Designing a nanobody against the thioesterase YigI

The target is the bacterial medium/long-chain acyl-CoA thioesterase YigI: MQTENPDFRRKVQEIFDRAAFIEDVGISVSGIGVGWCETTLAVMPKHLQQNDYVHAGVLATMADHTAGGAAASVVKEDQVVLSVEFKINLLRPAIGELLRCKANLLKAGRTLIVAESEVFARAGAQEKLVAKATVTLAVVNR

The starting binder is a 113-residue nanobody: EVQLVESGGGVVQPGGSLRLSCVASRIDYKLYIMAWYRQTPGNQRDWLATIINSDDASYADSVKGRFTVSRDNAKNTVYLQMNSLRPEDTALYYCRDPLNNYWGQGTLVTVSS

Predicted structure:
């Protein structure tokens, strides 16, 4: 996998830093590479649904934005990526104090990028796959 | 500030049972998620179990089927029921609120003949 932007790490970091919603939710970048991105979230009470599982909306937000980070790593400096659609499968109830998401590109086309995000929840020493998403992103010129 | 206080440790024979308790020092402190850990000398604390408000729980493989975590929200208390105890279960046992990273001071469990 090759990148069109030698400064891709700064570009990816910026799509997290400039997203007020992502900052409010508390998703942080933990790794950036060409065609991949990894994020973490320290779970807080505001992330919990009525039975104290991590809310599905949090998992979906994390999967989508992390996929955006992976896609941004391979586009040109003056291009942006926008989510077109995604499907998420909620595989297991999310229990734990930490979420980790890893996104990888499946295909980096000129106008469309397809990514896959996997979300894990960690309770103590045990980490489990709780959600998996496929994300289609459009490459848009500014 | 919040303190978590463990109790119920003691000496028990192999095959025996003990029930540990963990209570928060402030009555207005909500325990959304609680975890149990144990530590032997010279080692890191080992995670044992985590419980959430709906009584759903996760367990480490080493204790699954022998240990049960439960909670009593009216008493702001979390329990660890330990059955079929073995000498290797001898350790200092801690409760933890992992969302706020608060630890108890520990209660000693000794399993010996």
């Amino acid at each position: 996998m090759q990148t069109e932007n030698p400064d891709f790490r700064r570009k990816v970091q910026e799509i997290f830093d400039r997203a007020a919603f992502i900052e409010d939710v508390g998703i942080s970048v933990s790794g950036i590479g060409v065609g991949w991105c990894e994020t973490t979230l320290a779970v807080m009470p505001k992330h919990l649904q009525q039975n104290d599982y991590v809310h599905a909306g949090v998992l979906a937000t994390m999967a989508d934005h992390t996929a955006g980070g992976a896609a941004a790593s391979v586009v040109k400096e003056d291009q942006v990526v926008l989510s077109v659609e995604f499907k998420i499968n909620l595989l297991r109830p999310a229990i734990g104090e930490l979420l980790r998401c890893k996104a990888n590109l499946l295909k980096a086309g000129r106008t469309l990028i397809v990514a896959e995000s996997e979300v894990f929840a960690r309770a103590g020493a045990q980490e489990k796959l709780v959600a998996k998403a496929t994300v289609t992103l459009a490459v848009v010129n500014r | 500030e919040v303190q978590l206080v463990e109790s119920g440790g003691g000496v028990v024979q192999p095959g025996g049972s003990l029930r540990l308790s963990c209570v928060a020092s402030r009555i207005d402190y909500k325990l959304y998620i609680m975890a149990w850990y144990r530590q032997t000398p010279g080692n890191q604390r080992d995670w044992l179990a985590t419980i959430i408000n709906s009584d759903d729980a996760s367990y480490a493989d080493s204790v699954k089927g022998r240990f049960t975590v439960s909670r009593d929200n009216a008493k702001n208390t979390v329990y660890l029921q330990m059955n079929s105890l073995r000498p290797e279960d001898t350790a200092l046992y801690y409760c933890r609120d992992p969302l706020n990273n608060y630890w108890g001071q520990g209660t000693l469990v000794t399993v010996s003949s």

The site is mostly loop. On YigI it takes in Val43 to Leu48, Asn51 to Tyr53, Ile95 to Glu97 and Ala123 to Gln126. The nanobody meets it with all three CDRs and with framework residue Trp47, which lies along that last stretch. Numbering runs sequentially along each chain, without an antibody scheme. All structures and binding outcomes here are computed, and none has been measured. Each design is made from the best one so far, the template, and compared with it.

The first substitution is N53S in CDR2, where the binder's Asn53 rests against the target's Asp52. It is predicted to boost binding, and Ser53 joins the template. The serine donates a hydrogen bond to Asp52, probably because its short side chain sets a hydroxyl at a good distance from the acidic residue.

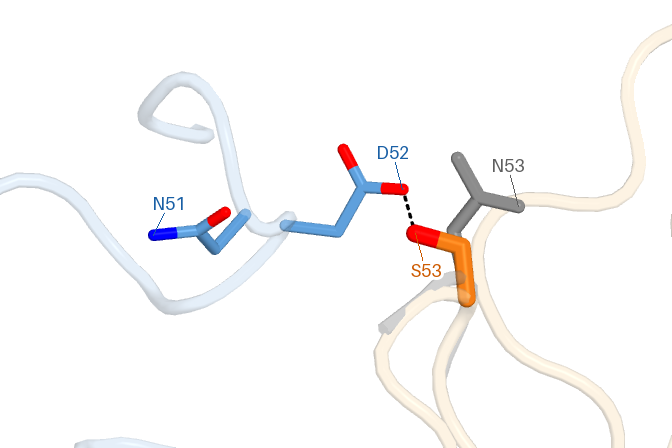
N53S beside the target's Asn51 and Asp52, with the old side chain gray, the new one orange and target residues blue. Dashes in these pictures mark polar contacts in a single prediction; the text follows the consensus of the predictions, so the two can differ.

S58N changes a CDR2 serine that only grazes the target's Gln126 and Lys128. Predicted binding is sharply diminished, so the serine stays. The variant has no reliable docked position, and such faint original contacts hardly explain that. There may be little room here for a larger side chain.

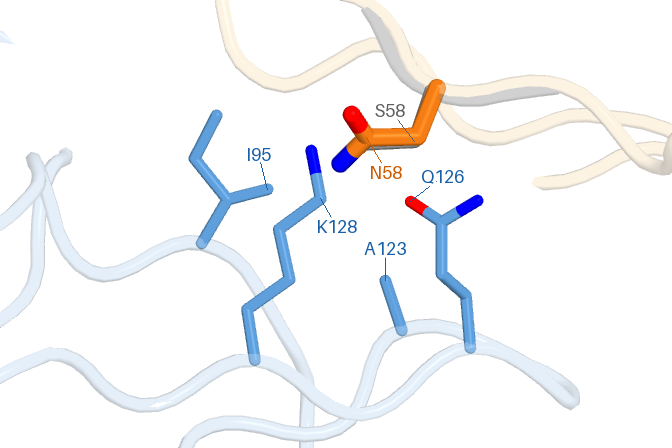
S58N laid onto the earlier design's pose, with the target's Ile95, Ala123, Gln126 and Lys128.

S54T/P98Y alters two loops. Ser54 in CDR2 now just brushes the target's Asn51 and Tyr53, while Pro98 in CDR3 sits against the target's Glu97. Together the substitutions are predicted to diminish binding greatly, and neither is kept. No convincing complex emerges. An aromatic ring in place of compact proline could crowd Glu97, but its effect cannot be separated from the threonine's.

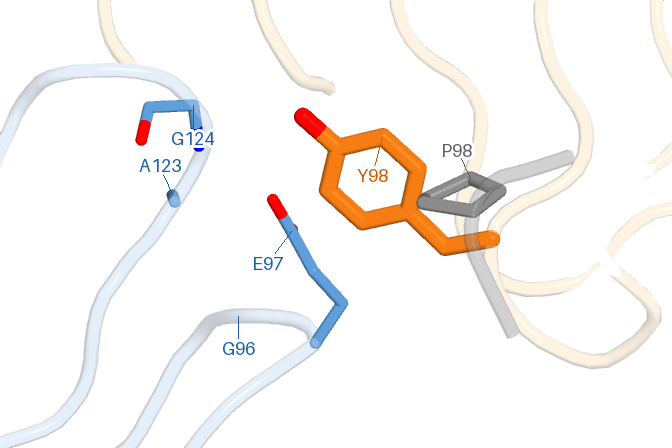
P98Y laid onto the earlier design's pose, with the target's Gly96, Glu97, Ala123 and Gly124.

P98T changes that same proline against Glu97 by itself. This too is expected to diminish binding severely, and it is dropped. The binder's placement becomes uncertain. Threonine branches right next to the backbone, which may be an awkward shape so close to the target.

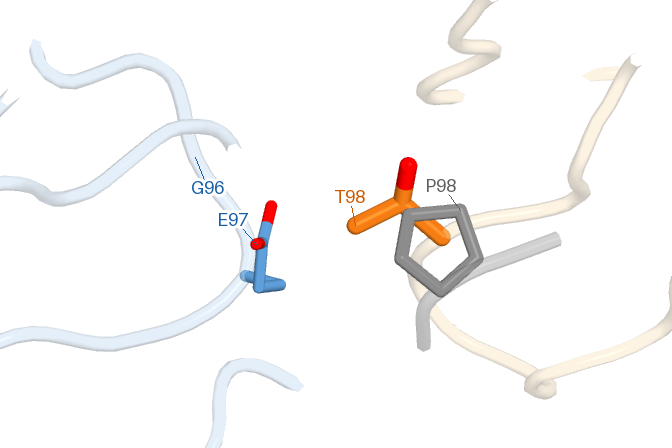
P98T with the target's Gly96 and Glu97.

Next door, L99R replaces a CDR3 leucine that contacts the target's Val43, Pro45 and Glu97. The prediction is for greatly diminished binding, so Leu99 remains. Arginine might look like a partner for Glu97, but no dependable binding arrangement is found. Valine and proline offer a nonpolar surface, which likely suits leucine much better than a long, charged side chain.

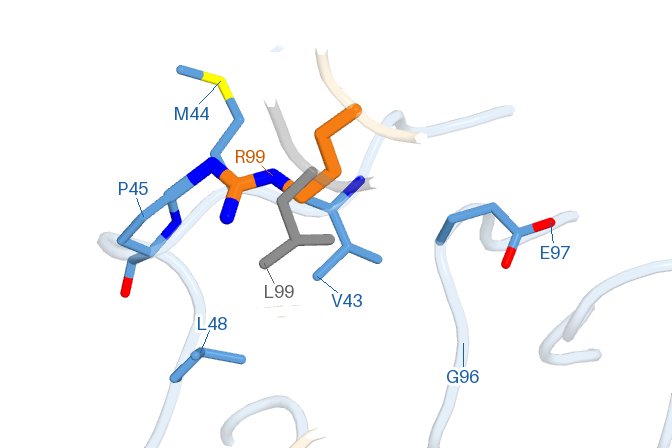
L99R with the target's Val43, Met44, Pro45, Leu48, Gly96 and Glu97.

In CDR1, Y32E swaps out a tyrosine that lies over the target's Pro45 and Leu48. It is predicted to diminish binding heavily and is discarded. The complex can no longer be modelled with confidence. Glutamate presumably leaves the hydrophobic patch poorly covered while bringing negative charge near the target's Asp52.

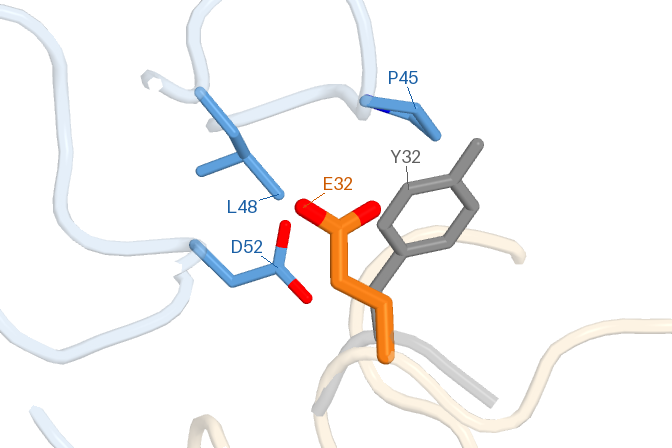
Y32E laid onto the earlier design's pose, with the target's Pro45, Leu48 and Asp52.

Y32D puts the shorter acid in place of the same ring over Pro45 and Leu48. Again computed binding is strongly diminished, and the template keeps Tyr32. This variant also lacks a settled position on the target. With both lengths faring alike, the likely trouble is the trade of an aromatic surface for a carboxylate.

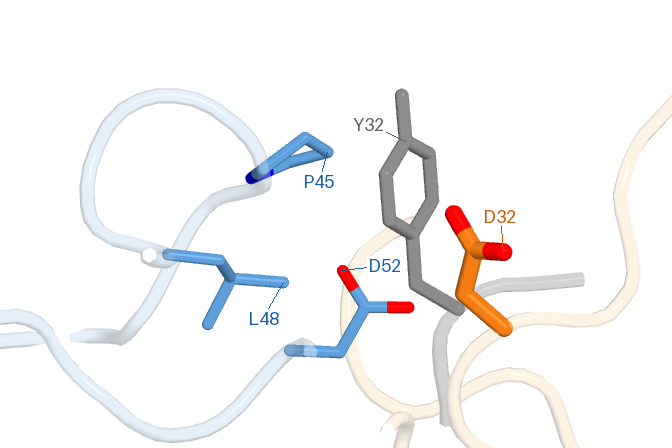
Y32D laid onto the earlier design's pose, with the target's Pro45, Leu48 and Asp52.

D55G removes a CDR2 aspartate that has no consistent contact with YigI. The substitution is predicted to boost binding and is carried forward alongside Ser53. Glycine makes no lasting contact either, so the contacts do not account for the gain. It may ease the turn of the loop, or it may help by removing a negative charge from a loop that faces the target's Asp52.

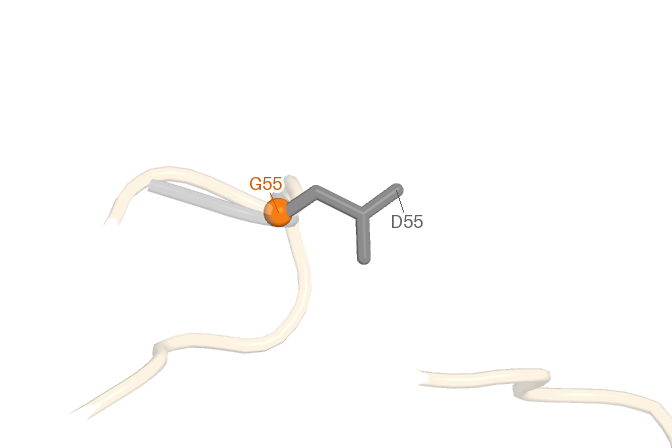
D55G, with no target residue close enough to be drawn.

I52F/S58Y brings two aromatic rings into CDR2. The binder's Ile52 nestles among the target's Asp52, Tyr53 and Ile95, and Ser58 skims Gln126 and Lys128. A large drop in binding is predicted, and the template is unchanged. No trustworthy docking results. Phenylalanine could overfill the isoleucine's space, and tyrosine enlarges a position where asparagine already fared badly, so either or both may be responsible.

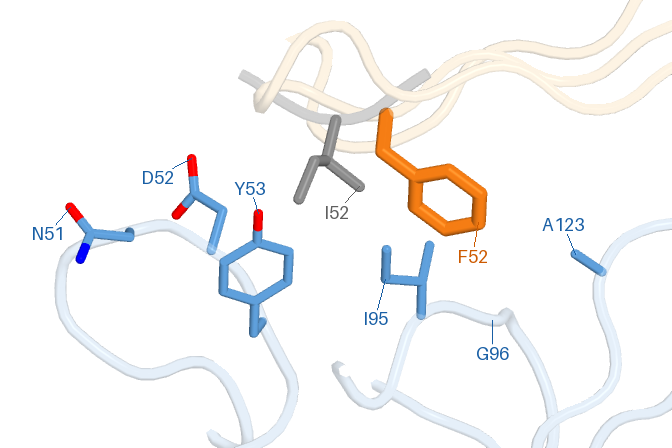
I52F with the target's Asn51, Asp52, Tyr53, Ile95, Gly96 and Ala123.

S53E/D56E changes two hydrogen-bonding residues of CDR2. The binder's Ser53 bonds to and touches the target's Asp52, and Asp56 does the same with the target's Tyr53. The pair is predicted to diminish binding drastically and is set aside. Where this variant would sit is unclear. Glu53 would point one acid at another, and Glu56 may overreach the tyrosine, though neither is tested alone.

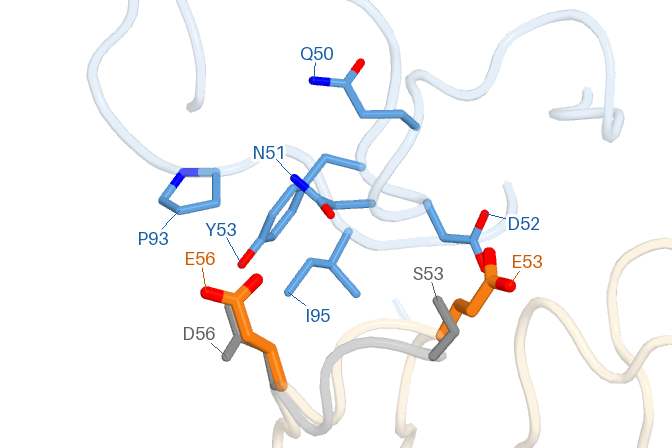
S53E/D56E laid onto the earlier design's pose, with the target's Gln50, Asn51, Asp52, Tyr53, Pro93 and Ile95.

I33L/P98A involves two binder residues facing adjacent target positions: Ile33 in CDR1 touches Gly96, and Pro98 touches Glu97. Predicted binding is boosted, and both substitutions enter the template. Leu33 reaches the target's Ile95 as well as Gly96, and Ala98 holds the contact with Glu97, although the binder's Ile52 loses touch with Asp52. Leucine branches farther from the backbone and alanine is small, which may let the two loops fit this stretch more closely. The credit belongs to the pair.

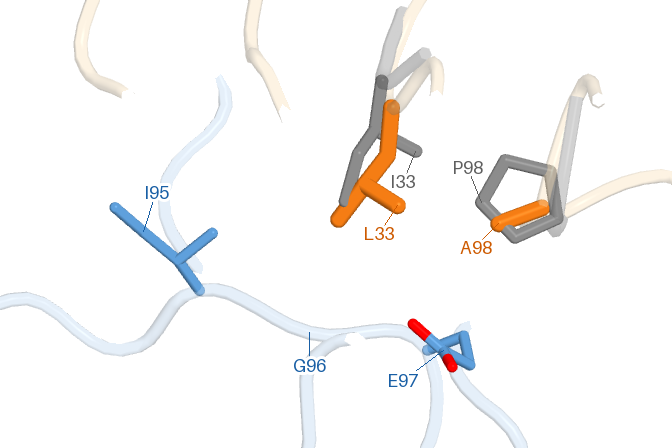
I33L/P98A with the target's Ile95, Gly96 and Glu97.

A98T enlarges the new alanine lying against Glu97. It is predicted to diminish binding, so alanine is retained. Threonine still touches Glu97, while the binder's Leu33 shifts from Ile95 to Glu97. Threonine has now trailed both proline and alanine here, which suggests that its branched shape fits poorly.

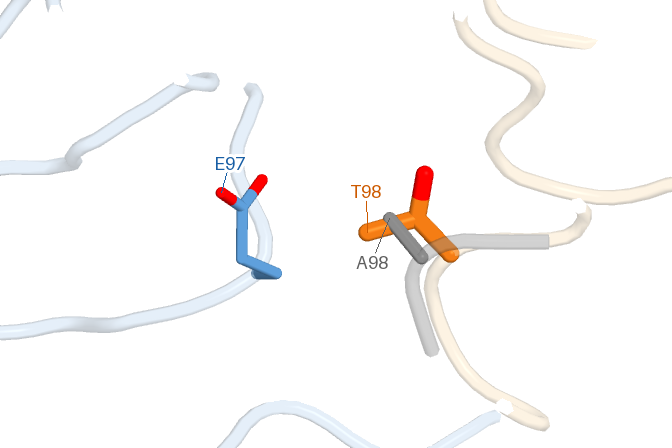
A98T with the target's Glu97.

T50L replaces a CDR2 threonine in contact with the target's Ala123. Binding is expected to diminish, and Thr50 stays. Leucine still meets Ala123, but the binder's Trp47 no longer does, and Leu33 again trades Ile95 for Glu97. The bigger side chain plausibly nudges its tryptophan neighbour off the target loop.

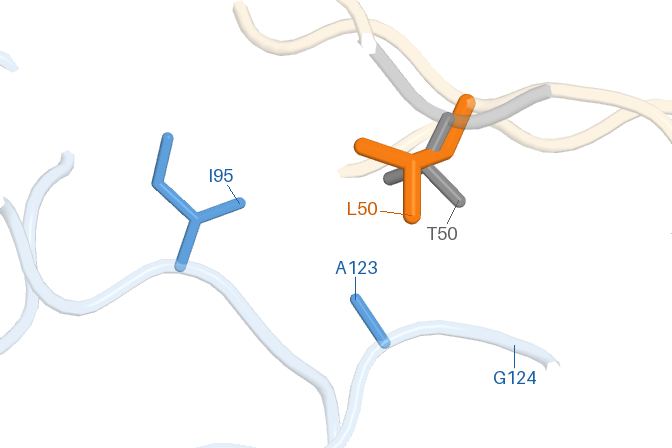
T50L with the target's Ile95, Ala123 and Gly124.

Y59G strips the side chain from a CDR2 tyrosine whose backbone hydrogen-bonds to the target's Gln126. Predicted binding is essentially unchanged, and the template keeps tyrosine. Glycine makes the same backbone bond, which probably explains why the ring is dispensable. Leu33 moves from Ile95 to Glu97 here too, so that shift alone is a poor explanation for the two preceding losses.

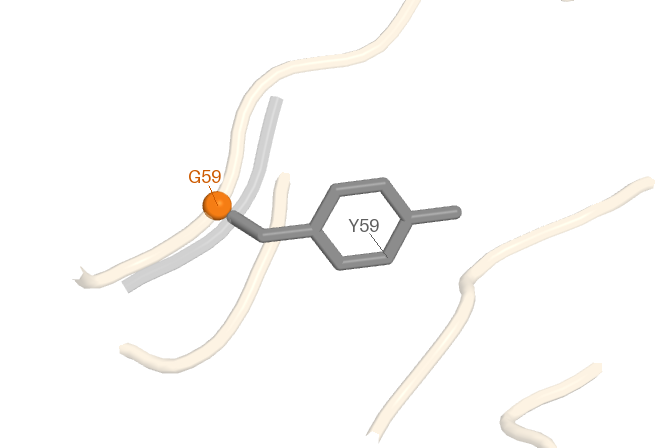
Y59G, with no target residue close enough to be drawn.

A98G takes away the methyl group that meets Glu97. The modelled effect on binding is negligible, and Ala98 remains. Glycine only just reaches Glu97, and the binder's Leu33 loses Ile95. Staying compact seems to matter more at position 98 than making much contact.

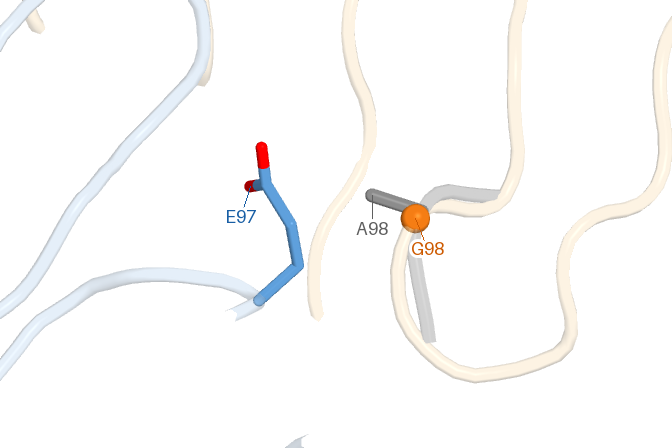
A98G with the target's Glu97.

L33H puts a polar ring in place of the binder's leucine on Ile95 and Gly96. This is predicted to diminish binding and is not adopted. Yet histidine keeps both contacts, adds the target's Leu48 and hydrogen-bonds to the backbone of Asp52 and Gly96, while the binder's Leu99 also gains Leu48. The richer contacts do not explain the outcome. Perhaps burying a polar ring costs more than its hydrogen bonds repay.

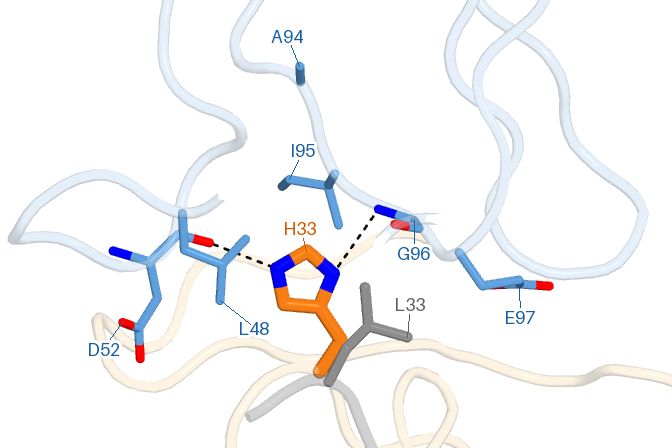
L33H with the target's Leu48, Asp52, Ala94, Ile95, Gly96 and Glu97.

The best design overall carries I33L/N53S/D55G/P98A and is predicted to bind far better than the starting nanobody: EVQLVESGGGVVQPGGSLRLSCVASRIDYKLYLMAWYRQTPGNQRDWLATIISSGDASYADSVKGRFTVSRDNAKNTVYLQMNSLRPEDTALYYCRDALNNYWGQGTLVTVSS

Its interface is modelled with confidence. Besides the contacts already described, the binder's Lys30 forms a salt bridge with the target's Asp52, and Tyr32 touches that aspartate too.

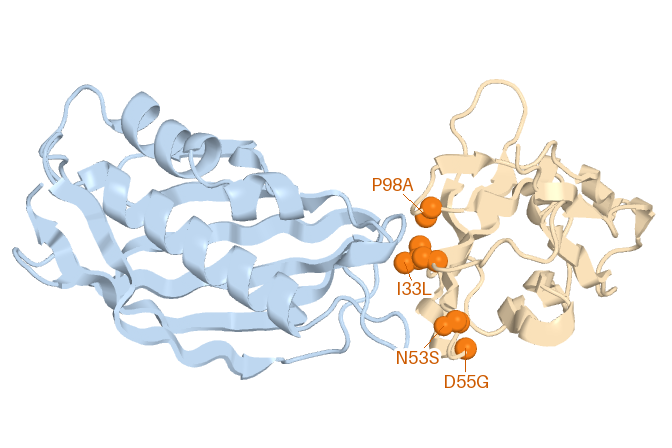
The whole final complex, with the target pale blue, the binder pale orange and the side chains that differ from the start as orange spheres.

For this target, the predictions favor nonpolar cover over Val43, Pro45 and Leu48, supplied by the binder's aromatic Tyr32 and aliphatic Leu99. Around the target's Ile95 and Gly96 they favor aliphatic side chains, Leu33 and Ile52, with a compact alanine or glycine at binder position 98 facing Glu97. The target's Asp52 is served by a short hydrogen-bond donor, Ser53, and the positive Lys30, while the target's Tyr53 pairs with the binder's Asp56. Glycine is preferred to aspartate at binder position 55. Along the target's Ala123 to Gln126, the favored arrangement is Trp47 beside a modest Thr50, with serine at 58 and a backbone hydrogen bond from position 59 that needs no ring.

The predictions argue against acids at binder position 32, arginine at 99, histidine at 33, threonine at 98, leucine at 50 and asparagine at 58. Added bulk at 52, S54T/P98Y and glutamates at 53 and 56 also look risky, though that evidence comes only from paired substitutions.